Side-chain swaps in a nanobody against a bacterial four helix bundle protein

The target was a bacterial four helix bundle protein: MTTEKFEFEDLLVWEKAVDFADLVLDKMERLDTTRKHYRIVEQMEAACTSIAMNIAEGKGRHFDKEYLQFLYYARGSMYETITLLKIINRRRWIQDHDYYLIRSQALDIGRMLNALIRAIRKRVPKK

The starting nanobody, numbered sequentially rather than by an antibody scheme, was: EVQLVESGGGVVQPGGSLRLSCVASRINYRLKRMAWYRQTPGNQRDWLATITRSGVTWYADSVKGRFTVSRDNAKNTVYLQMNSLRPEDTALYYCRDLLEDYWGQGTLVTVSS

Computed backbone of the complex, before any changes:
Amino acid sequence: MTTEKFEFEDLLVWEKAVDFADLVLDKMERLDTTRKHYRIVEQMEAACTSIAMNIAEGKGRHFDKEYLQFLYYARGSMYETITLLKIINRRRWIQDHDYYLIRSQALDIGRMLNALIRAIRKRVPKK
Amino acid sequence: EVQLVESGGGVVQPGGSLRLSCVASRINYRLKRMAWYRQTPGNQRDWLATITRSGVTWYADSVKGRFTVSRDNAKNTVYLQMNSLRPEDTALYYCRDLLEDYWGQGTLVTVSS
Repeated sequence: MTTEKFEFEDLLVWEKAVDFADLVLDKMERLDTTRKHYRIVEQMEAACTSIAMNIAEGKGRHFDKEYLQFLYYARGSMYETITLLKIINRRRWIQDHDYYLIRSQALDIGRMLNALIRAIRKRVPKK
Repeated sequence: EVQLVESGGGVVQPGGSLRLSCVASRINYRLKRMAWYRQTPGNQRDWLATITRSGVTWYADSVKGRFTVSRDNAKNTVYLQMNSLRPEDTALYYCRDLLEDYWGQGTLVTVSS
């Protein structure tokens, strides 16, 4: 019944970021185009997977300042993902309802990530 | 080809509840990443909720707190529990396989006093 987990696996934002990356990867495999776009696909794969990876790495750090820095990296990877998604949508390589689904999940993760960033900032010692 | 089959729609008064079900037409097709949508006449289908195979869920703001998506993997079934229903929830409700892009034909929910 109980499954032992690493500490970061209890973070809802991490679980959602993993699921988000899986959705994006699946949609990248199914792009509506007549040719392969290896470079854009590789950039998207790197960006979307980095969100969860940075959250996990930050949680594993001893100091809250380090944790915070990795949360900023995760947010940056989200922005890169959304930028690539916008480009792909303008090319009409994905359907509009998939674009809005992905964007909606990204916004939800972004709100959770910003809330976590605010919480950790409060814990960082002042001088 | 897999068909998704929704059920559980009906007529209910405002404030009422309904539970929708979604199954696959083929016994050996395992439901994976699934979503619920709804559609009113003349409009696009609106996304409501998503559930992954492992049970991670996502909700549209319009239904957070009122609707709950769930699954029973032993029965290969995905559910949408709809509480505190309002007249604006009247629509045709669809389930969708997000990976293979399969849709059902929908089940009608009518909320009226």

Nothing here was measured in the lab; all structures and binding effects are computational predictions.

Under L98Y and E100W, both in CDR3, the binder's predicted affinity moved downward. The swaps replaced a leucine and an acid with large aromatics. Neither the start nor this variant could be placed reliably on the target, so there were no contacts to explain the drop.

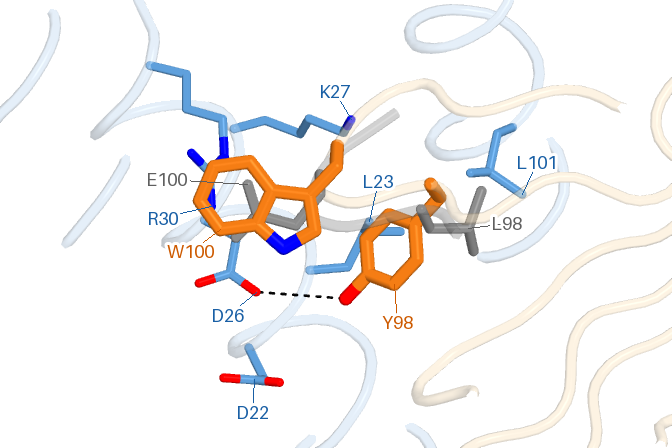
L98Y and E100W near target Leu23, Lys27, Arg30 and Leu101, with old side chains gray, new ones orange and target residues blue. In every panel, a dashed line is a polar contact in that particular model; some don't hold up in repeat predictions, and the text doesn't count them.

Swapped into the starting design, D101L in CDR3 impaired predicted binding. A negative charge gave way to a hydrophobic side chain, and the binder's position remained uncertain.

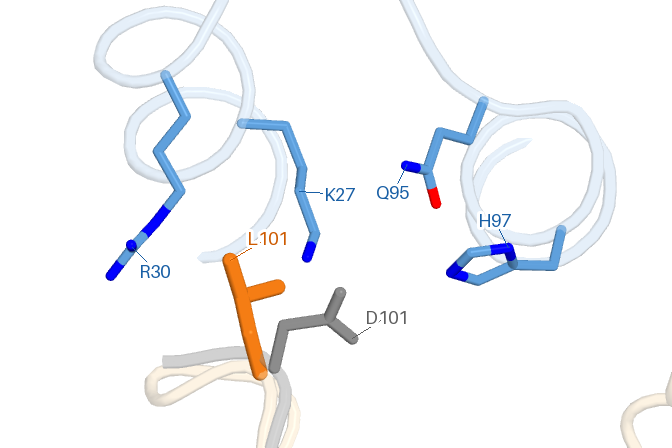
D101L with target Lys27, Arg30, Gln95 and His97.

The binder bearing W58P in CDR2 was predicted to engage the target less tightly than the start did. Proline removes both the large ring and a backbone NH, but with no trustworthy pose, neither loss could be blamed.

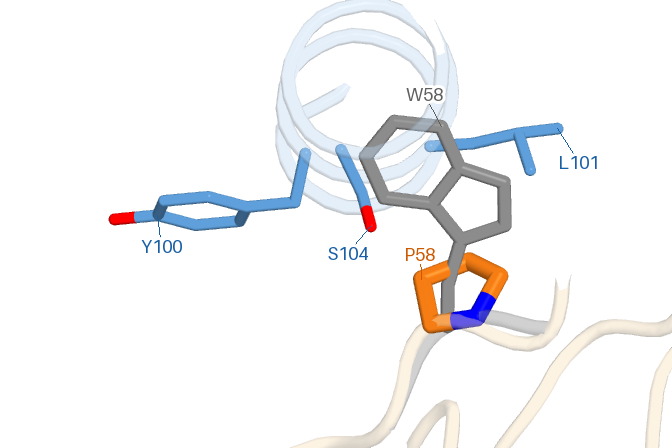
W58P with target Tyr100, Leu101 and Ser104, the old binder overlaid on the new pose.

With W58F in CDR2 and E100R in CDR3, computed affinity fell. This variant shrank an aromatic ring and reversed a charge. It found no settled binding mode, and the effects of the swaps could not be separated.

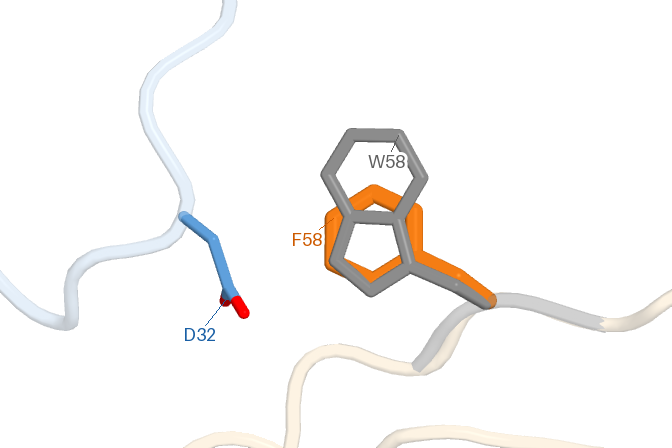
W58F with target Asp32.

Made alone in the starting design, W58F weakened modelled binding. The pose was still unresolved, though the result suggested that tryptophan's larger ring or its NH offered something phenylalanine lacked.

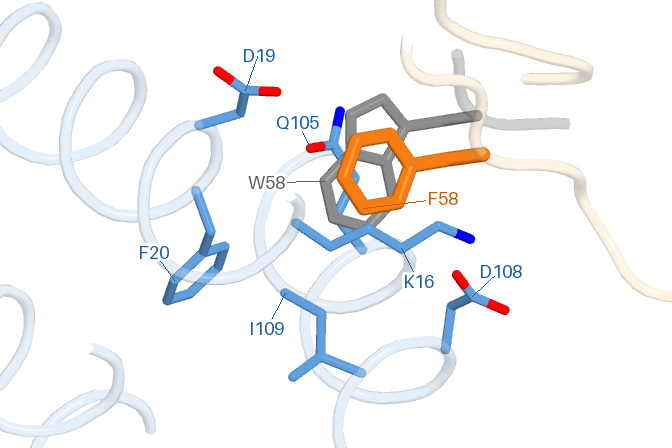
W58F with target Lys16, Asp19, Phe20, Gln105, Asp108 and Ile109.

The variant carrying T57H in CDR2 was expected to hold the target less tightly than the start. An imidazole replaced a small hydroxyl side chain, with no dependable contacts to show why that hurt.

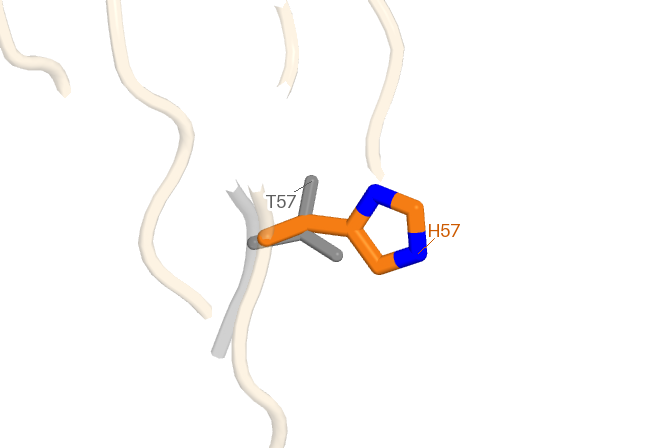
T57H, with no target residue near enough to draw.

Under R33T in CDR1, predicted affinity declined. Trading the long, positive arginine for a short, neutral side chain left the binder's placement as doubtful as before.

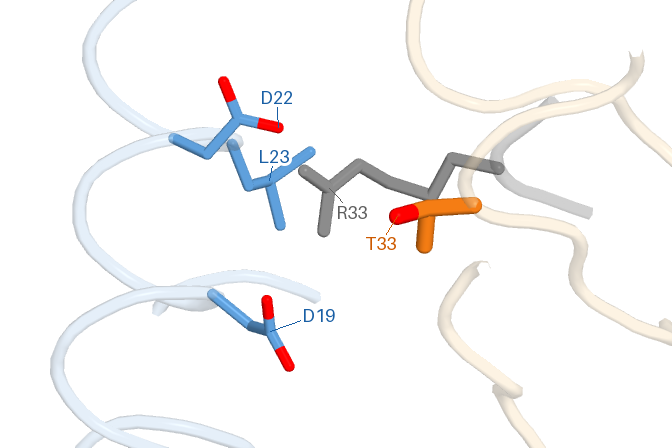
R33T with target Asp19, Asp22 and Leu23.

Introduced together, W58F and E100D impaired computed binding relative to the start. The CDR3 swap kept its charge on a shorter side chain. No reliable pose emerged, and since W58F had been unfavorable alone, the result said little about aspartate.

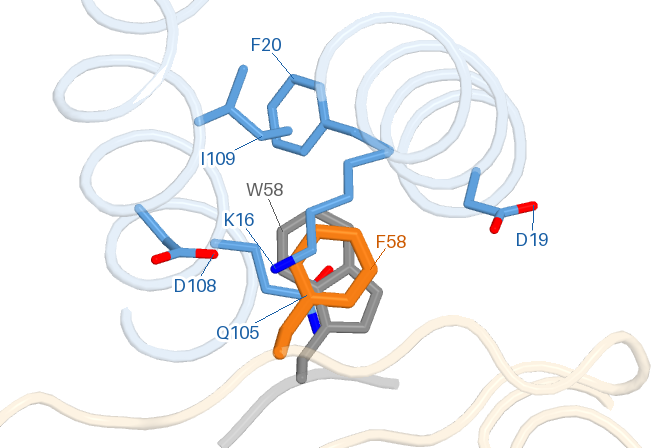
W58F among target Lys16, Phe20, Gln105 and Asp108.

The binder bearing R33H in CDR1 was predicted to engage the target more tightly than the start did. It now had a credible pose against the target's helices, with binder His33 hydrogen bonding to target Asp22. Because threonine had not helped here, simply removing arginine was probably not the reason; histidine's reach and polar ring may have suited the nearby acid. R33H was carried forward as the best design so far.

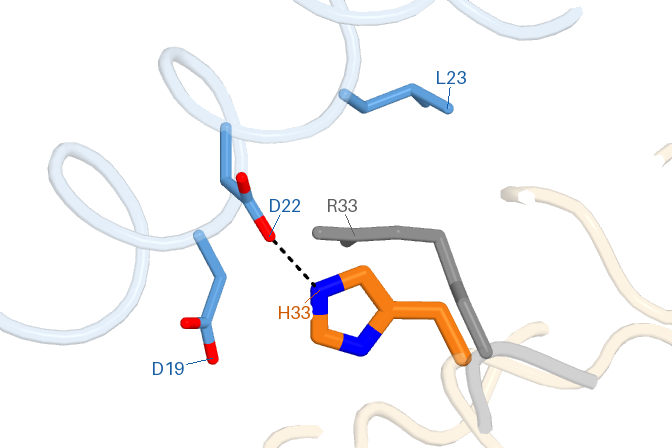
R33H with target Asp19, Asp22 and Leu23.

With V56I in CDR2 and L98F in CDR3 added, modelled affinity moved upward. Binder Val56 had rested against target Glu15 and Lys16, and the larger isoleucine also reached Asp19. Binder Leu98 had touched target Leu101 and made a backbone hydrogen bond to target Lys27. Phenylalanine lacked that bond but spanned target Leu23 and Leu101, a hydrophobic patch suited to a nonpolar ring. Binder Trp58 also gained contact with target Asp19. Fuller packing was a plausible cause, though neither swap could be credited alone. Both were kept.

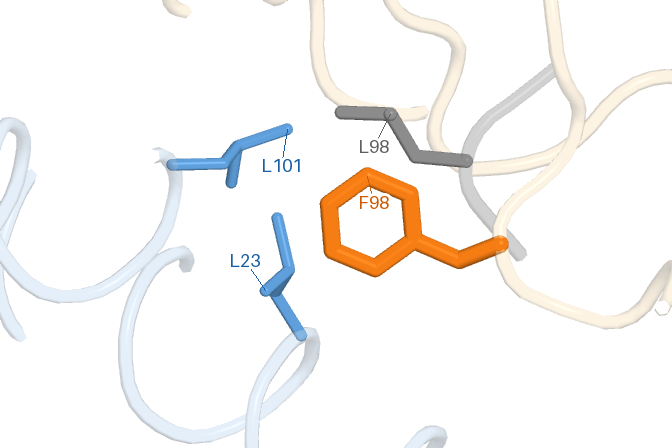
L98F with target Leu23 and Leu101.

Swapped into the best design so far, I56L and F98D severely impaired predicted binding. The binder no longer had a well-defined pose. Putting a carboxylate where a ring had covered target Leu23 and Leu101 would probably be costly, but the altered branching at binder position 56, beside target Glu15, Lys16 and Asp19, could have contributed too.

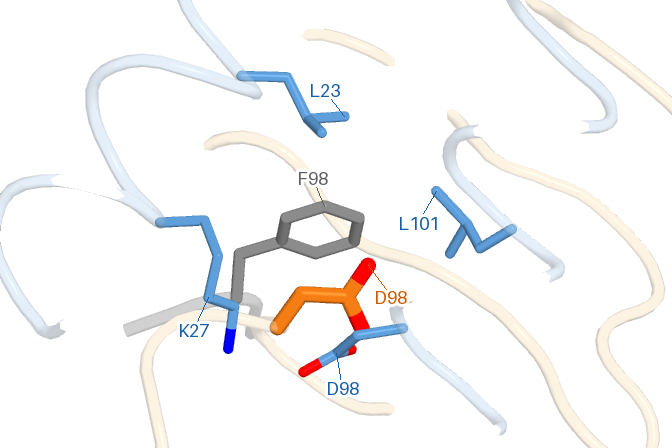
F98D with target Leu23, Lys27, Asp98 and Leu101, the variant overlaid on the earlier design's pose.

The binder bearing R96Y in CDR3 was predicted to engage the target far more tightly than the best design so far. Binder Arg96 had formed a salt bridge with target Asp98 and a hydrogen bond with target His97, but its positive charge sat close to target Lys27. Tyrosine hydrogen bonded to both His97 and Asp98 and lay against the histidine. Nearby, binder Tyr37 gained a hydrogen bond to the backbone of target His97, while binder Phe98 picked up a backbone hydrogen bond to target Lys27 and contact with target Asp98. The neutral ring seemed to relieve repulsion while still satisfying the polar partners. R96Y joined R33H, V56I and L98F in the best design so far.

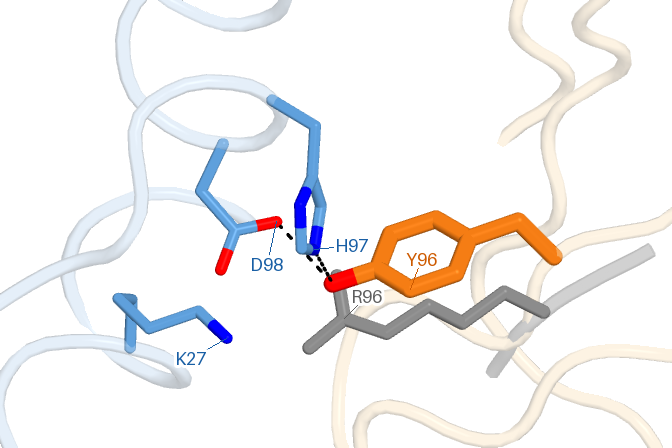
R96Y with target Lys27, His97 and Asp98.

Under T50Y in CDR2, computed affinity dropped sharply. Binder Thr50 had both touched and hydrogen bonded to target Gln105. Tyrosine reached target Leu23 and Leu101 as well as Gln105, but gave up the hydrogen bond. Binder His33, Tyr37 and Trp58 also lost their packing against target Leu23, Leu101 and Phe20, respectively. The bulky ring apparently made its new contacts by crowding out its neighbors.

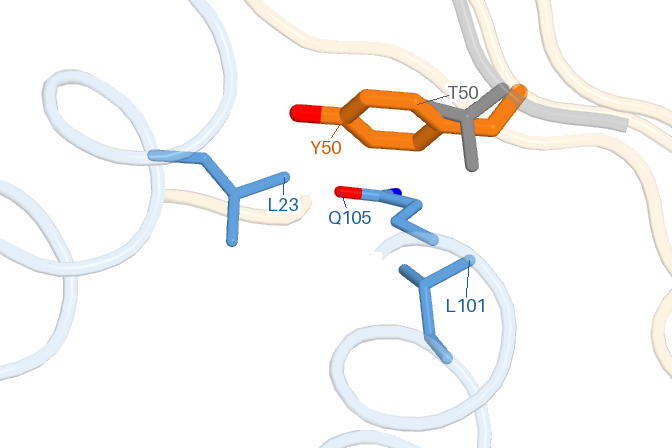
T50Y with target Leu23, Leu101 and Gln105.

Placed in the best design so far, R53Y in CDR2 weakened modelled binding. Binder Arg53 had made salt bridges with target Asp22 and Asp26, whereas tyrosine found no lasting contact. Binder Lys32 took over those acids, but binder His33 lost its hydrogen bond to target Asp26. This was the same chemical swap that had helped at position 96. The likely difference was the setting, since this arginine faced an acidic patch with no like charge close by.

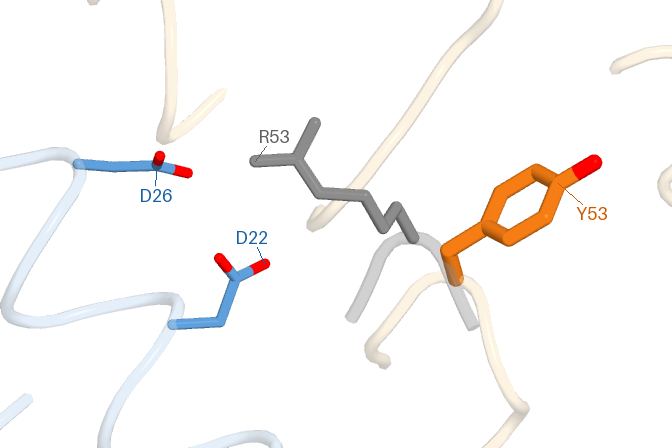
R53Y with target Asp22 and Asp26.

The variant carrying S54D in CDR2 was expected to bind far less tightly than the best design so far. Binder Ser54 had hydrogen bonded to target Asp19. Aspartate instead put a negative charge beside that acid, and binder Thr50 lost its packing against target Gln105. Turning a hydrogen bond into a repulsion most likely explained the large penalty.

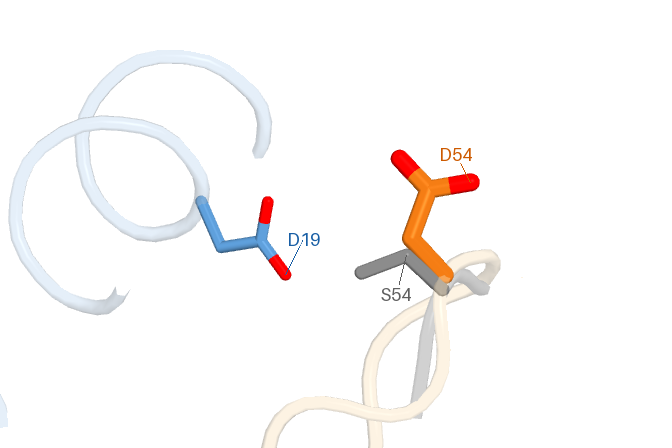
S54D with target Asp19.

With R53Y and the reversion Y96R together, predicted affinity fell steeply. Binder Tyr53 again had no stable partner, leaving target Asp22 and Asp26 to binder Lys32, and binder His33 lost its bond to Asp26. Binder Arg96 recovered its salt bridge with target Asp98 but sat near target Lys27 and no longer held target His97. Binder Tyr37 lost its bond to the His97 backbone and its contact with target Leu101. The loss was greater than with R53Y alone, consistent with damage at separate parts of the interface.

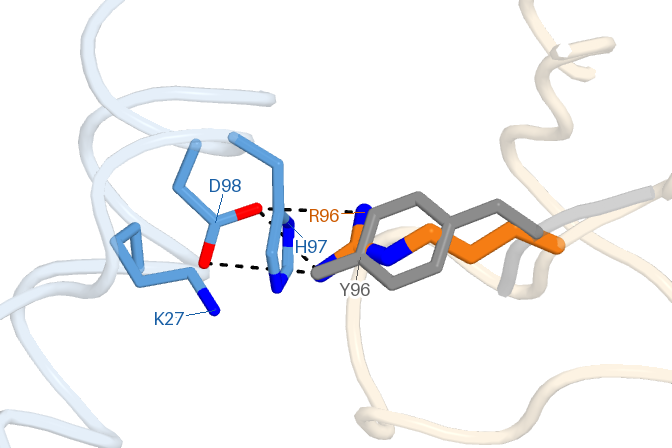
Y96R with target Lys27, His97 and Asp98.

Swapped into the best design so far, F98M in CDR3 impaired computed binding. Binder Phe98 had nestled against target Leu23, Lys27, Asp98, Leu101 and Ile102. Methionine kept the backbone hydrogen bond to Lys27 but packed only against the leucines, and a new contact between binder Tyr96 and target Asp98 did not make up for it. A flexible chain probably filled this site less completely than the broad ring.

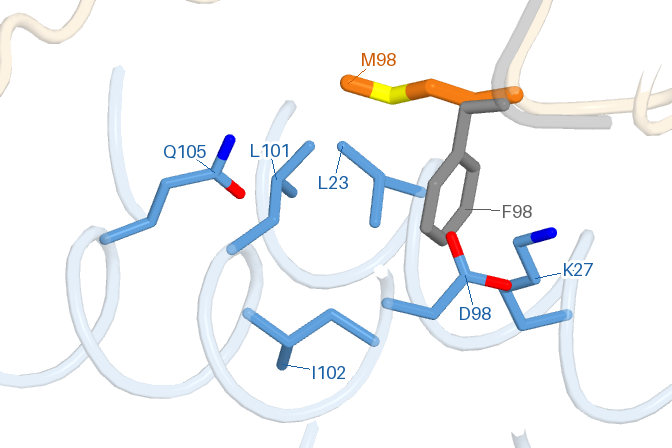
F98M with target Leu23, Lys27, Asp98, Leu101 and Ile102.

The binder bearing T52N in CDR2 and Y96L in CDR3 was predicted to engage the target much less tightly than the best design so far. Asparagine preserved threonine's hydrogen bond and packing with target Asp19. Leucine still touched target His97 but, having no hydroxyl, lost tyrosine's bonds to target His97 and Asp98. Binder Trp58 and Asp101 gained hydrogen bonds to target Asp19 and His97, respectively, while binder His33 and Thr50 lost theirs to target Asp22 and Gln105. Binder Tyr37 also came away from target Leu101. The missing hydroxyl was a reasonable suspect, but neither swap was tested alone.

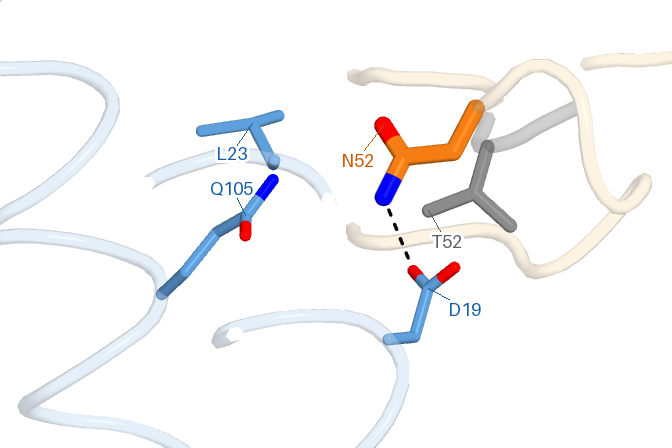
T52N with target Asp19, Leu23 and Gln105.

Under W58F and Y96R, modelled affinity moved far downward. Binder Trp58 had lain across target Lys16, Asp19, Phe20, Gln105, Asp108 and Ile109, with a hydrogen bond to Asp108. Phenylalanine, smaller and without a ring NH, lost that bond and the contacts with Asp19 and Phe20. Binder Arg96 bonded to target His97 and Asp98 but again brought its charge near target Lys27, and binder Tyr37 lost its hold on target His97 and Leu101. Both swaps probably contributed, as each of these residues had been the poorer choice in an earlier single-swap comparison.

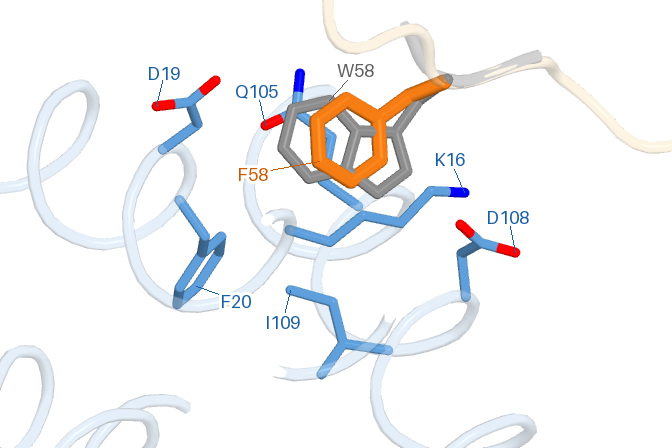
W58F beside target Lys16, Asp19, Phe20, Gln105, Asp108 and Ile109.

The best design overall carried R33H, V56I, R96Y and L98F, had a confidently modelled interface, and was predicted to bind far better than the start: EVQLVESGGGVVQPGGSLRLSCVASRINYRLKHMAWYRQTPGNQRDWLATITRSGITWYADSVKGRFTVSRDNAKNTVYLQMNSLRPEDTALYYCYDFLEDYWGQGTLVTVSS

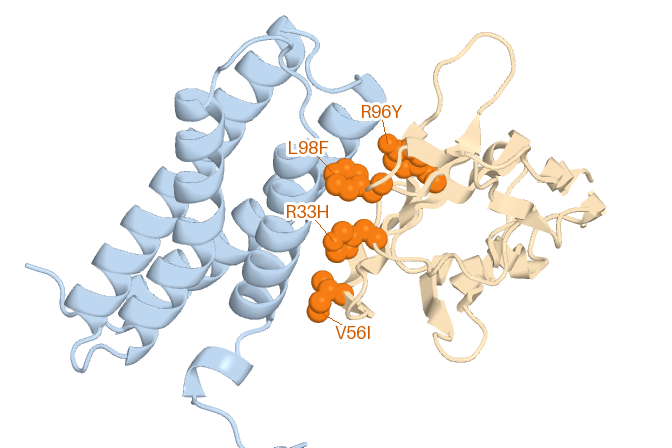
The whole final complex, with the target pale blue, the binder pale orange and side chains that differ from the start as orange spheres.

Taken together, the predictions favored hydrogen bond donors and positive charge facing the target's acidic stretch of Asp19, Asp22 and Asp26. On the binder, that meant histidine at 33, arginine at 53 and small hydroxyl side chains at 52 and 54. They favored broad rings over the hydrophobic surface, with binder Trp58 on target Phe20 and Ile109, also bonding to Asp108, and binder Phe98 on target Leu23, Leu101 and Ile102. Binder Ile56 added packing, although its benefit was never isolated. Beside target His97 and Asp98, the preference was a neutral, hydrogen-bonding tyrosine at binder position 96, supported by framework Tyr37, while target Gln105 was better served by a small threonine at binder position 50.

The predictions argued against bulk at binder position 50, an acid at 54, a positive charge at 96 near target Lys27, giving up the arginine at 53, and smaller side chains in place of the rings at 58 and 98.